# Mutating a minibinder against a Rhizorhapis DOMON-like protein

The target was a DOMON-like domain-containing protein from Rhizorhapis. Its site comprised an exposed strand and neighbouring loops.

Target sequence: MANRTLVRHPASQGSAGLMCAVEVSMLHSCALQLDYRVTGDTDVLKLPPIANPERADNLWQTTCFELFVALDGGKYAEFNFSPSTCWAGYRFEGYRNGMQVLTGVEPVVRFAVEREALRLTAILDLGNLVRDLNGPAGISAVLEQRDGKTSWWALNHPGGKPDFHHWDCFALKLGAARES

Starting binder, 76 residues: NDDEGYQSYEYFQVNTDKGKKLGVQVTAFYEDGEEKFTAKVLDSDGEEIELSDEVKELIYNAESVDDAAAVIKENL

This is the structural model for those sequences.
């Protein structure tokens, strides 16, 4: 289990009163649970309406939580999780290159609005991609406000514009505690 | 309790015993110091399914979001 605060990107707009964190739990060697939590001025956030849980594209256009998983050979997977409970998965051959829709991974997404927090839980099994999750991962969020302003959140940010695909964002090592 | 009058909700999928996959929103609130629940259930077309009074009463008296989900699983 790892508990990480996400860093707001300097180019972010909107409320300065938001905080974003994630708790990562390994369910087994190739499956994980992510628990994203947003606190503070959450009433400003625009949330997509409830939908049937299924795969959808363009989820990042609104409030959206993301996971990047490094794969062998400089490849990686990107997962998007929506407060609507929809999700998406993509596979890349290299930095922003060779994108394909990822099949064979179906995340389970739950979204909760609580008195003092928004929470998104994503559970996914990556056994079709890897034998063991033991490499770098990136965790991020895009938070859209009702007034159209956007903030970007990640474990780490490269210089310049927000760029969750940058390797510097893959600042969590999965599976590191397995050997004891 | 300072939670009186506040509502929270959670969205998720329920796979029912009858083999349906339903989108569900469970709302939690306090009434007279006790946590109570209601649910909104969507069919595969995104249309709300009307719950019977019996199912609504079981959900209302659930002990948690997951208990309310179990009522939906067992009755739909």
């Amino acid at each position: 289990m790892a508990n990480r605060t996400l860093v707001r990107h300097p180019a972010s707009q909107g409320s300065a009163g938001l905080m974003c964190a994630v708790e990562v739990s390994m369910l087994h060697s190739c499956a994980l649970q992510l628990d994203y939590r947003v606190t503070g001025d959450t009433d400003v956030l625009k949330l997509p309406p409830i939908a049937n849980p299924e795969r959808a594209d363009n989820l990042w256009q609104t409030t959206c939580f993301e996971l990047f998983v490094a794969l062998d050979g400089g490849k990686y997977a990107e997962f998007n999780f929506s407060p609507s409970t929809c999700w998406a998965g993509y596979r890349f051959e290299g930095y922003r290159n060779g994108m394909q829709v990822l099949t064979g991974v179906e995340p389970v997404v739950r979204f909760a609005v609580e008195r003092e927090a928004l929470r998104l839980t994503a559970i996914l099994d990556l056994g079709n991609l890897v034998r063991d999750l033991n490499g770098p991962a990136g965790i991020s969020a895009v938070l859209e406000q009702r007034d159209g302003k956007t903030s970007w959140w990640a474990l780490n940010h490269p210089g310049g514009k927000p760029d969750f695909h940058h390797w510097d964002c893959f600042a969590l090592k999965l599976g590191a505690a397995r050997e004891s | 309790n300072d939670d009186e009058g506040y509502q929270s909700y959670e969205y998720f999928q329920v796979n029912t015993d009858k083999g349906k996959k339903l989108g569900v929103q469970v709302t939690a609130f306090y009434e007279d110091g006790e946590e109570k629940f209601t649910a909104k259930v969507l069919d595969s077309d995104g249309e709300e399914i009307e719950l019977s009074d019996e199912v609504k009463e079981l959900i209302y008296n659930a002990e948690s979001v997951d208990d309310a989900a179990a009522v939906i699983k067992e009755n739909l």

The binder's first strand paired with target F111 and V113, between salt bridges to target R110 and R115. Other binder residues met the target's I50–P53 loop.

All structures and binding changes were computed, and none was confirmed by measurement. Each variant was built on and compared with the reference, the best design so far. Residues belong to the binder unless marked as the target's.

## Y to D at position 6, Y to F at position 11

Loop residue Y6 lay against target R115, and first-strand Y11 against target I50 and F111. With both mutations, the modelled complex appeared about as stable as the reference. F11 kept those contacts, suggesting the hydroxyl was dispensable. D6 only grazed target R115, and D3 lost its salt bridge there.

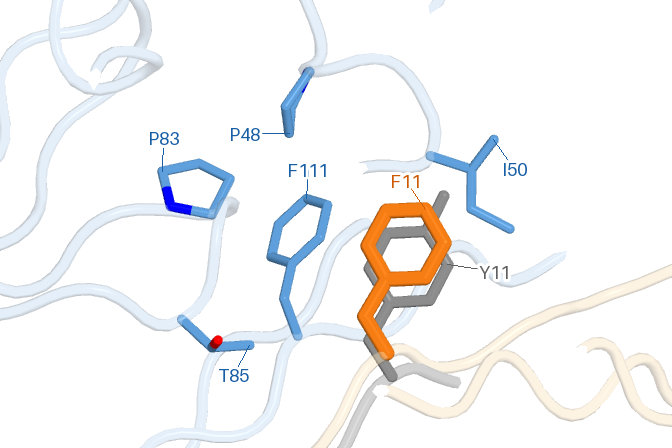
Y to F at position 11, old side chain gray and new orange, with target residues including I50 and F111 in blue. Only one of the repeated predictions is pictured each time, with dashes for its possible hydrogen bonds; a bond that most other predictions lack is treated as absent in the text.

## Y to F at position 9, E to N at position 47

First-strand Y9 paired with and rested on target V113; loop residue E47 had no lasting contact. The prediction was affinity-neutral. F9 lost the packing but kept the backbone hydrogen bond, which perhaps sufficed.

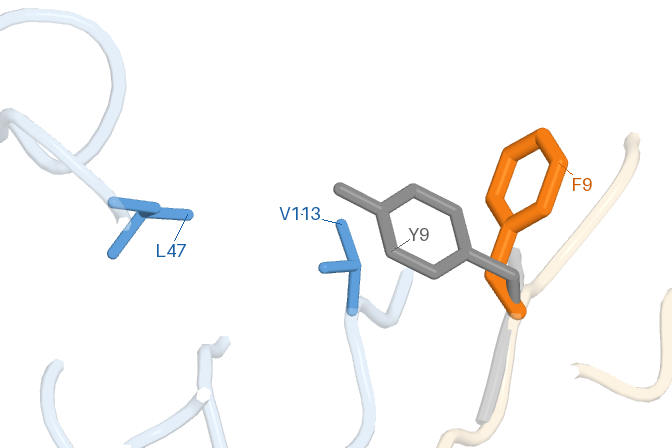
Y to F at position 9, with target L47 and V113.

## F to L at position 12, Q to E at position 13

These first-strand residues touched target R110 and P53, respectively. Predicted binding was diminished. The variant could not be placed reliably, leaving the cause unclear.

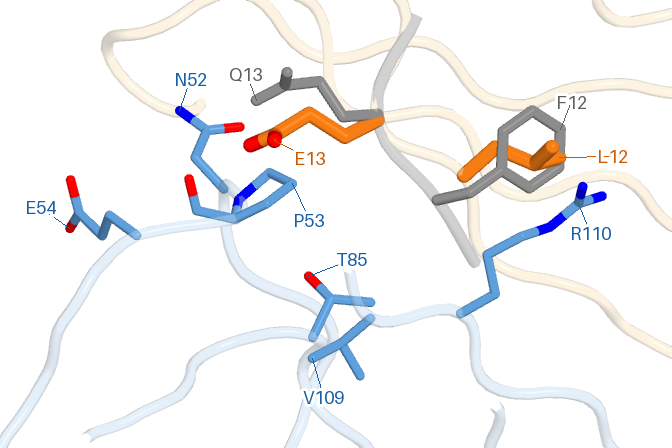
F to L at position 12 and Q to E at position 13, overlaid on the earlier pose, with target P53 and R110.

## V to R at position 24, G to H at position 46

Second-strand V24 grazed target I50, and loop residue G46 grazed target N52. The modelled complex appeared less stable than the reference. No dependable structure emerged to explain why.

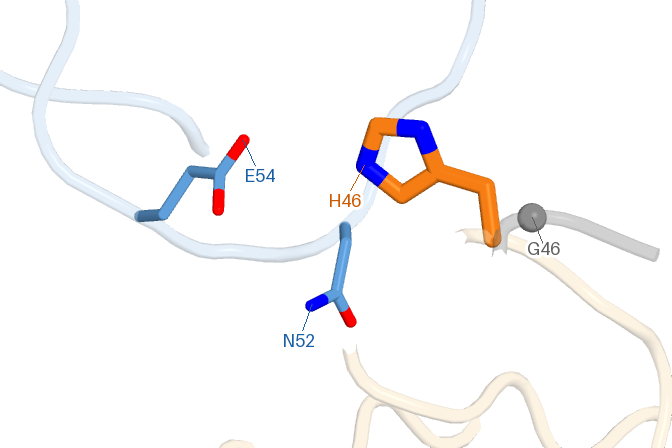
G to H at position 46, with target N52 and E54.

## D to L at position 45, G to F at position 46

Both loop residues brushed target N52. The pair was predicted to be affinity-reducing. Placement was uncertain, but two hydrophobic side chains may have suited this polar neighbourhood poorly.

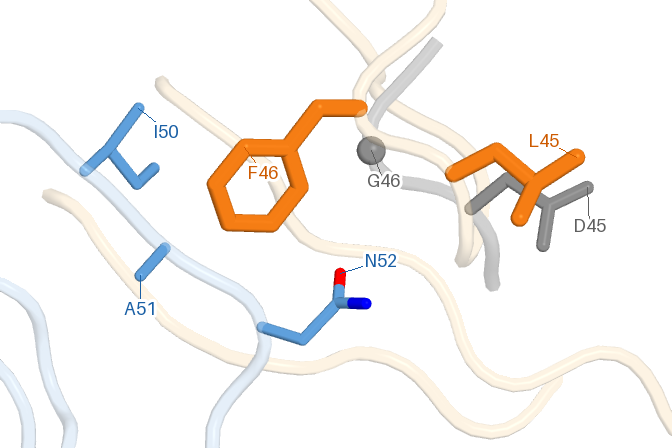
D to L at position 45 and G to F at position 46, with target I50–N52.

## E to D at position 10, F to Q at position 12

First-strand E10 formed a salt bridge with target R110 and touched target A112; F12 leaned on the same arginine. Computed binding was essentially unaffected. Without a reliable pose, it was unclear whether those contacts survived.

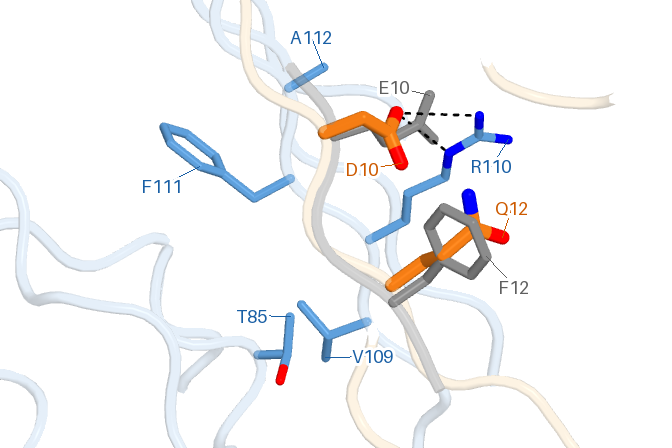
E to D at position 10 and F to Q at position 12, with target R110 and A112.

## K to R at position 21, G to N at position 46

Second-strand K21 had no lasting contact, and G46 scarcely reached target N52. The modelled complex appeared more stable, and this variant became the reference.

R21 and N46 both formed hydrogen bonds with target N52, while S44 lost its own. N46 also touched target A51. A better hold on this loop probably helped, though neither mutation was tested alone.

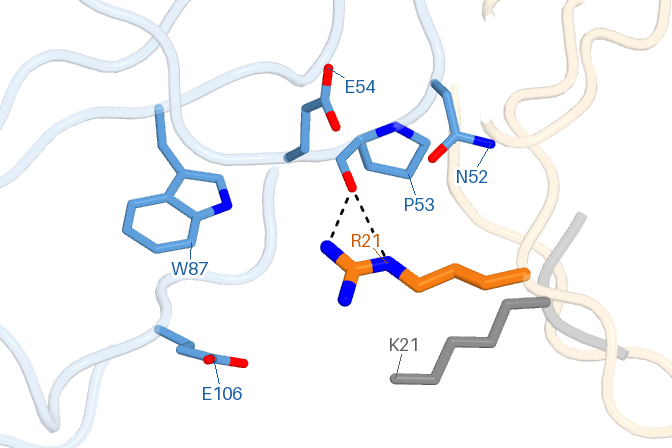
K to R at position 21, with target N52, P53 and E106.

## Q to N at position 25, K to N at position 40, L to I at position 42

Second-strand Q25 and third-strand L42 rested on target I50, with L42 also contacting target A51 and N52. K40 had no steady partner. The prediction was affinity-reducing. No trustworthy pose resulted; shortening or rebranching side chains may have loosened the packing.

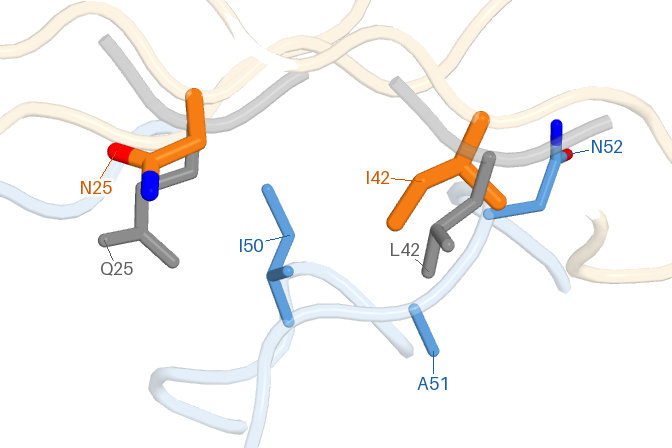
Q to N at position 25 and L to I at position 42, with target I50–N52.

## E to Q at position 10, G to T at position 23

E10 paired its charge with target R110, and second-strand G23 skimmed target I50–P53. Predicted binding fell sharply. The geometry was unresolved, but lost charge or crowding of the loop could have been responsible.

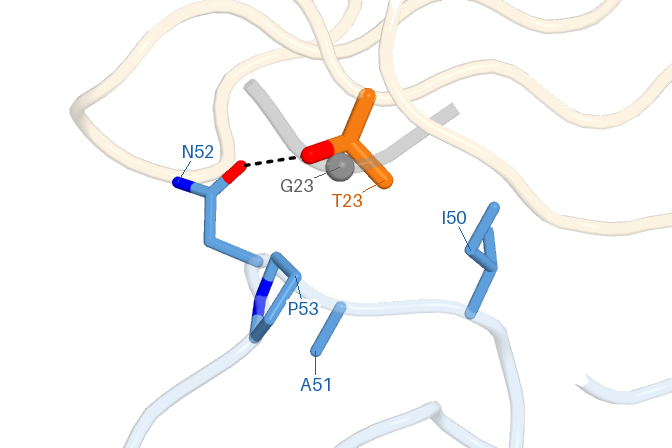
G to T at position 23, with target I50–P53.

## F to H at position 12, Q to S at position 25

F12 lay against target R110, and Q25 against target I50. The modelled complex appeared far less stable than the reference. Lost packing was plausible, although no reliable pose supported that inference.

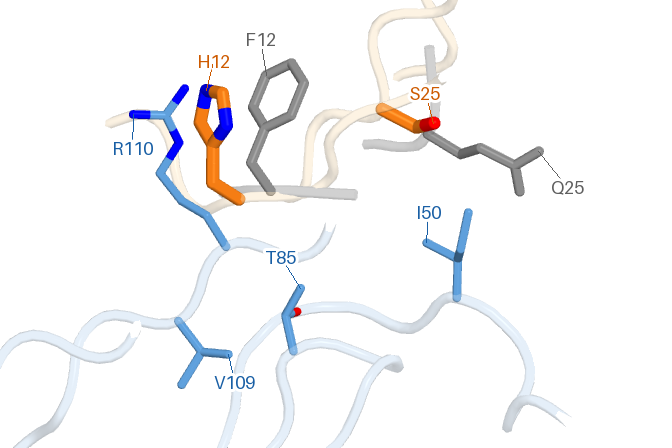
F to H at position 12 and Q to S at position 25, with target I50 and R110.

## R to M at position 21, L to F at position 42, V to T at position 65

R21 and L42 held the target loop around N52, while second-helix V65 grazed target R110. The set was predicted to be strongly affinity-reducing. Uncertain placement left the cause unexplained.

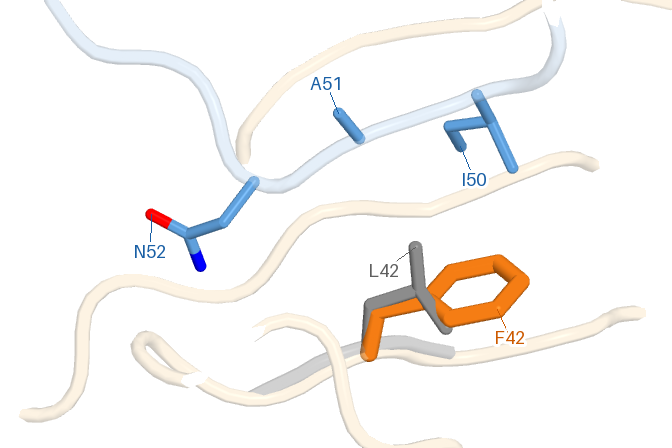
L to F at position 42, overlaid on the earlier pose, with target I50–N52.

## Y to P at position 9, V to L at position 24, V to I at position 65

Y9 paired with target V113; the valines lightly touched target I50 and R110, respectively. Computed binding was greatly diminished. No pose was dependable, but proline lacks a backbone NH and may have disrupted strand pairing.

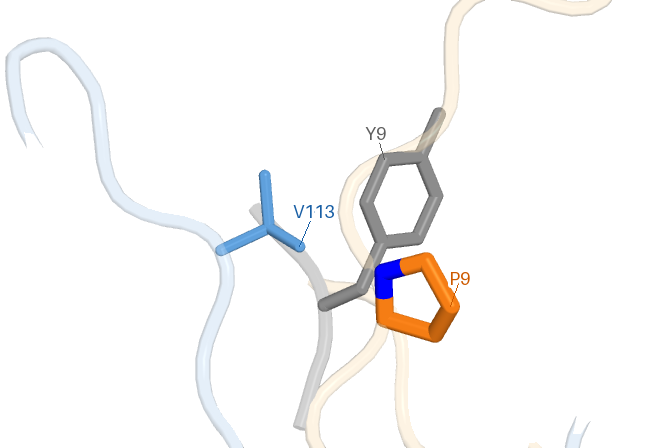
Y to P at position 9, overlaid on the earlier pose, with target V113.

## D to E at position 3, Y to Q at position 11

Loop residue D3 formed a salt bridge with target R115, and Y11 lay against target I50 and F111. The modelled complex appeared far more stable, and both mutations entered the reference.

E3 had no lasting contact. Q11 kept the strand pairing and hydrogen-bonded to the backbone of target P48, I50 and P83. Y9 gained packing against target F111, and R21 against target P53, while Y6 and N46 lost some contacts. The glutamine amide plausibly satisfied backbone groups that neither aromatic ring had, although its effect was not isolated.

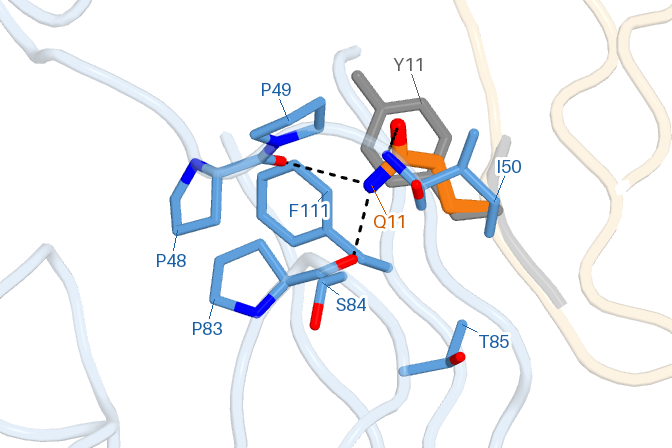
Y to Q at position 11, with target P48, I50, P83 and F111.

## R to Y at position 21, G to E at position 23, N to S at position 46

R21 held target N52 and P53, G23 skimmed that loop, and N46 bonded to its backbone. The prediction was strongly affinity-reducing.

Y21 lost contact, while S46 bonded to target N52. E23 pressed against the loop and bonded to target T85, but Q11, Q25 and L42 each lost a loop contact. Its bulk may have displaced better interactions.

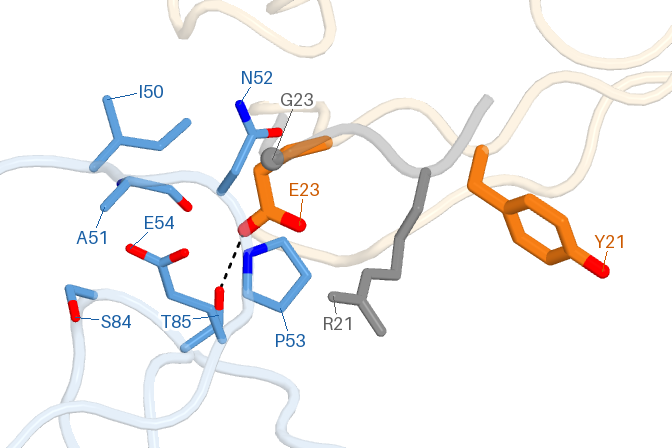
R to Y at position 21 and G to E at position 23, with target I50–P53 and T85.

## Y to I at position 9, S to R at position 44

Y9 covered target F111 and V113; loop residue S44 brushed target N52 and E54. Predicted binding dropped steeply.

I9 held target V113 but not F111, R44 made little contact, and Q11 lost its hydrogen bond to target I50. Gains elsewhere, including a salt bridge from R21 to target E54, apparently did not compensate. Phenylalanine's earlier tolerance suggested that position 9 preferred a ring.

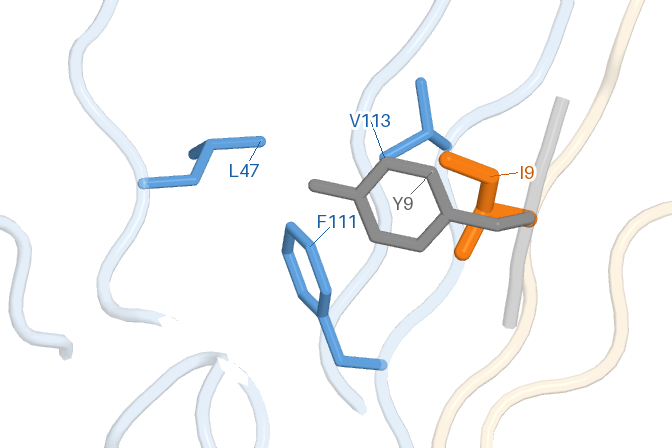
Y to I at position 9, with target L47, F111 and V113.

## F to M at position 12, E to R at position 35, S to D at position 64

F12 leaned on target R110; third-strand E35 and loop residue S64 had no steady partners. The modelled complex appeared more stable, making this variant the reference. M12 still lay against target R110, and R35 and D64 made no lasting contact, so the contacts did not explain the gain.

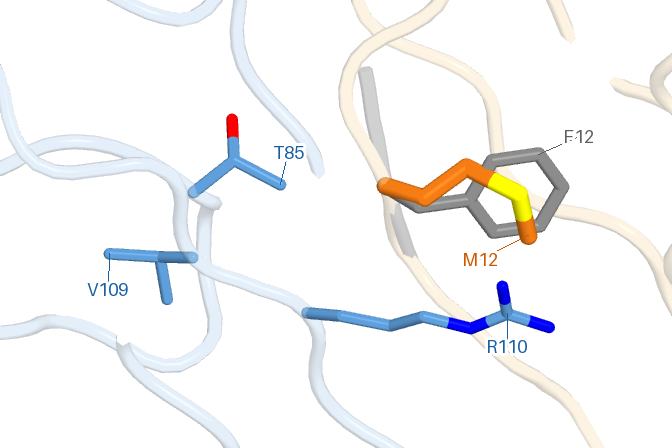
F to M at position 12, with target T85, V109 and R110.

## The resulting design and the target's preferences

That last variant was the best overall, with far better predicted binding than the start. It carried E3, Q11, M12, R21, R35, N46 and D64.

Final sequence: NDEEGYQSYEQMQVNTDKGKRLGVQVTAFYEDGERKFTAKVLDSDNEEIELSDEVKELIYNAEDVDDAAAVIKENL

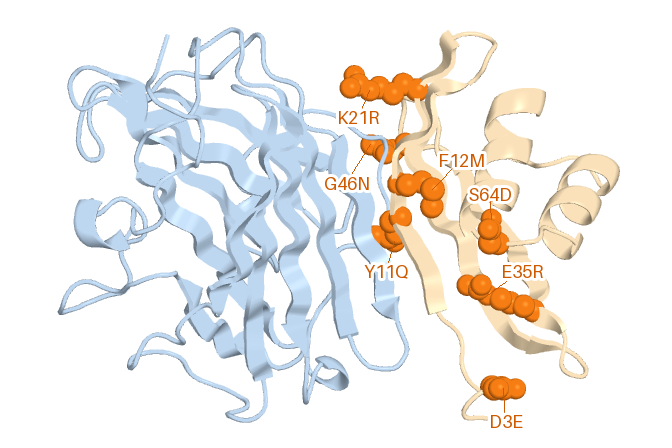
The final complex, target pale blue and binder pale orange, with mutated side chains as orange spheres.

The predictions favored a first strand paired with target F111 and V113, with an aromatic ring at position 9 and a glutamine at 11 reaching the target's loop backbone. Around target R110, they favored acidic E10 and D66 alongside flexible, nonpolar M12. Individual contacts with target R115 seemed more expendable.

At the target's I50–P53 loop, the favored design used R21 and N46 for hydrogen bonds, Q13, Q25 and L42 for packing, and G23 to leave room. Variants with bulk at 23, large rings at 42 or 46, shorter side chains at 25, or proline or isoleucine at 9 were disfavored. Each carried other mutations too, so these cautions remained inferences.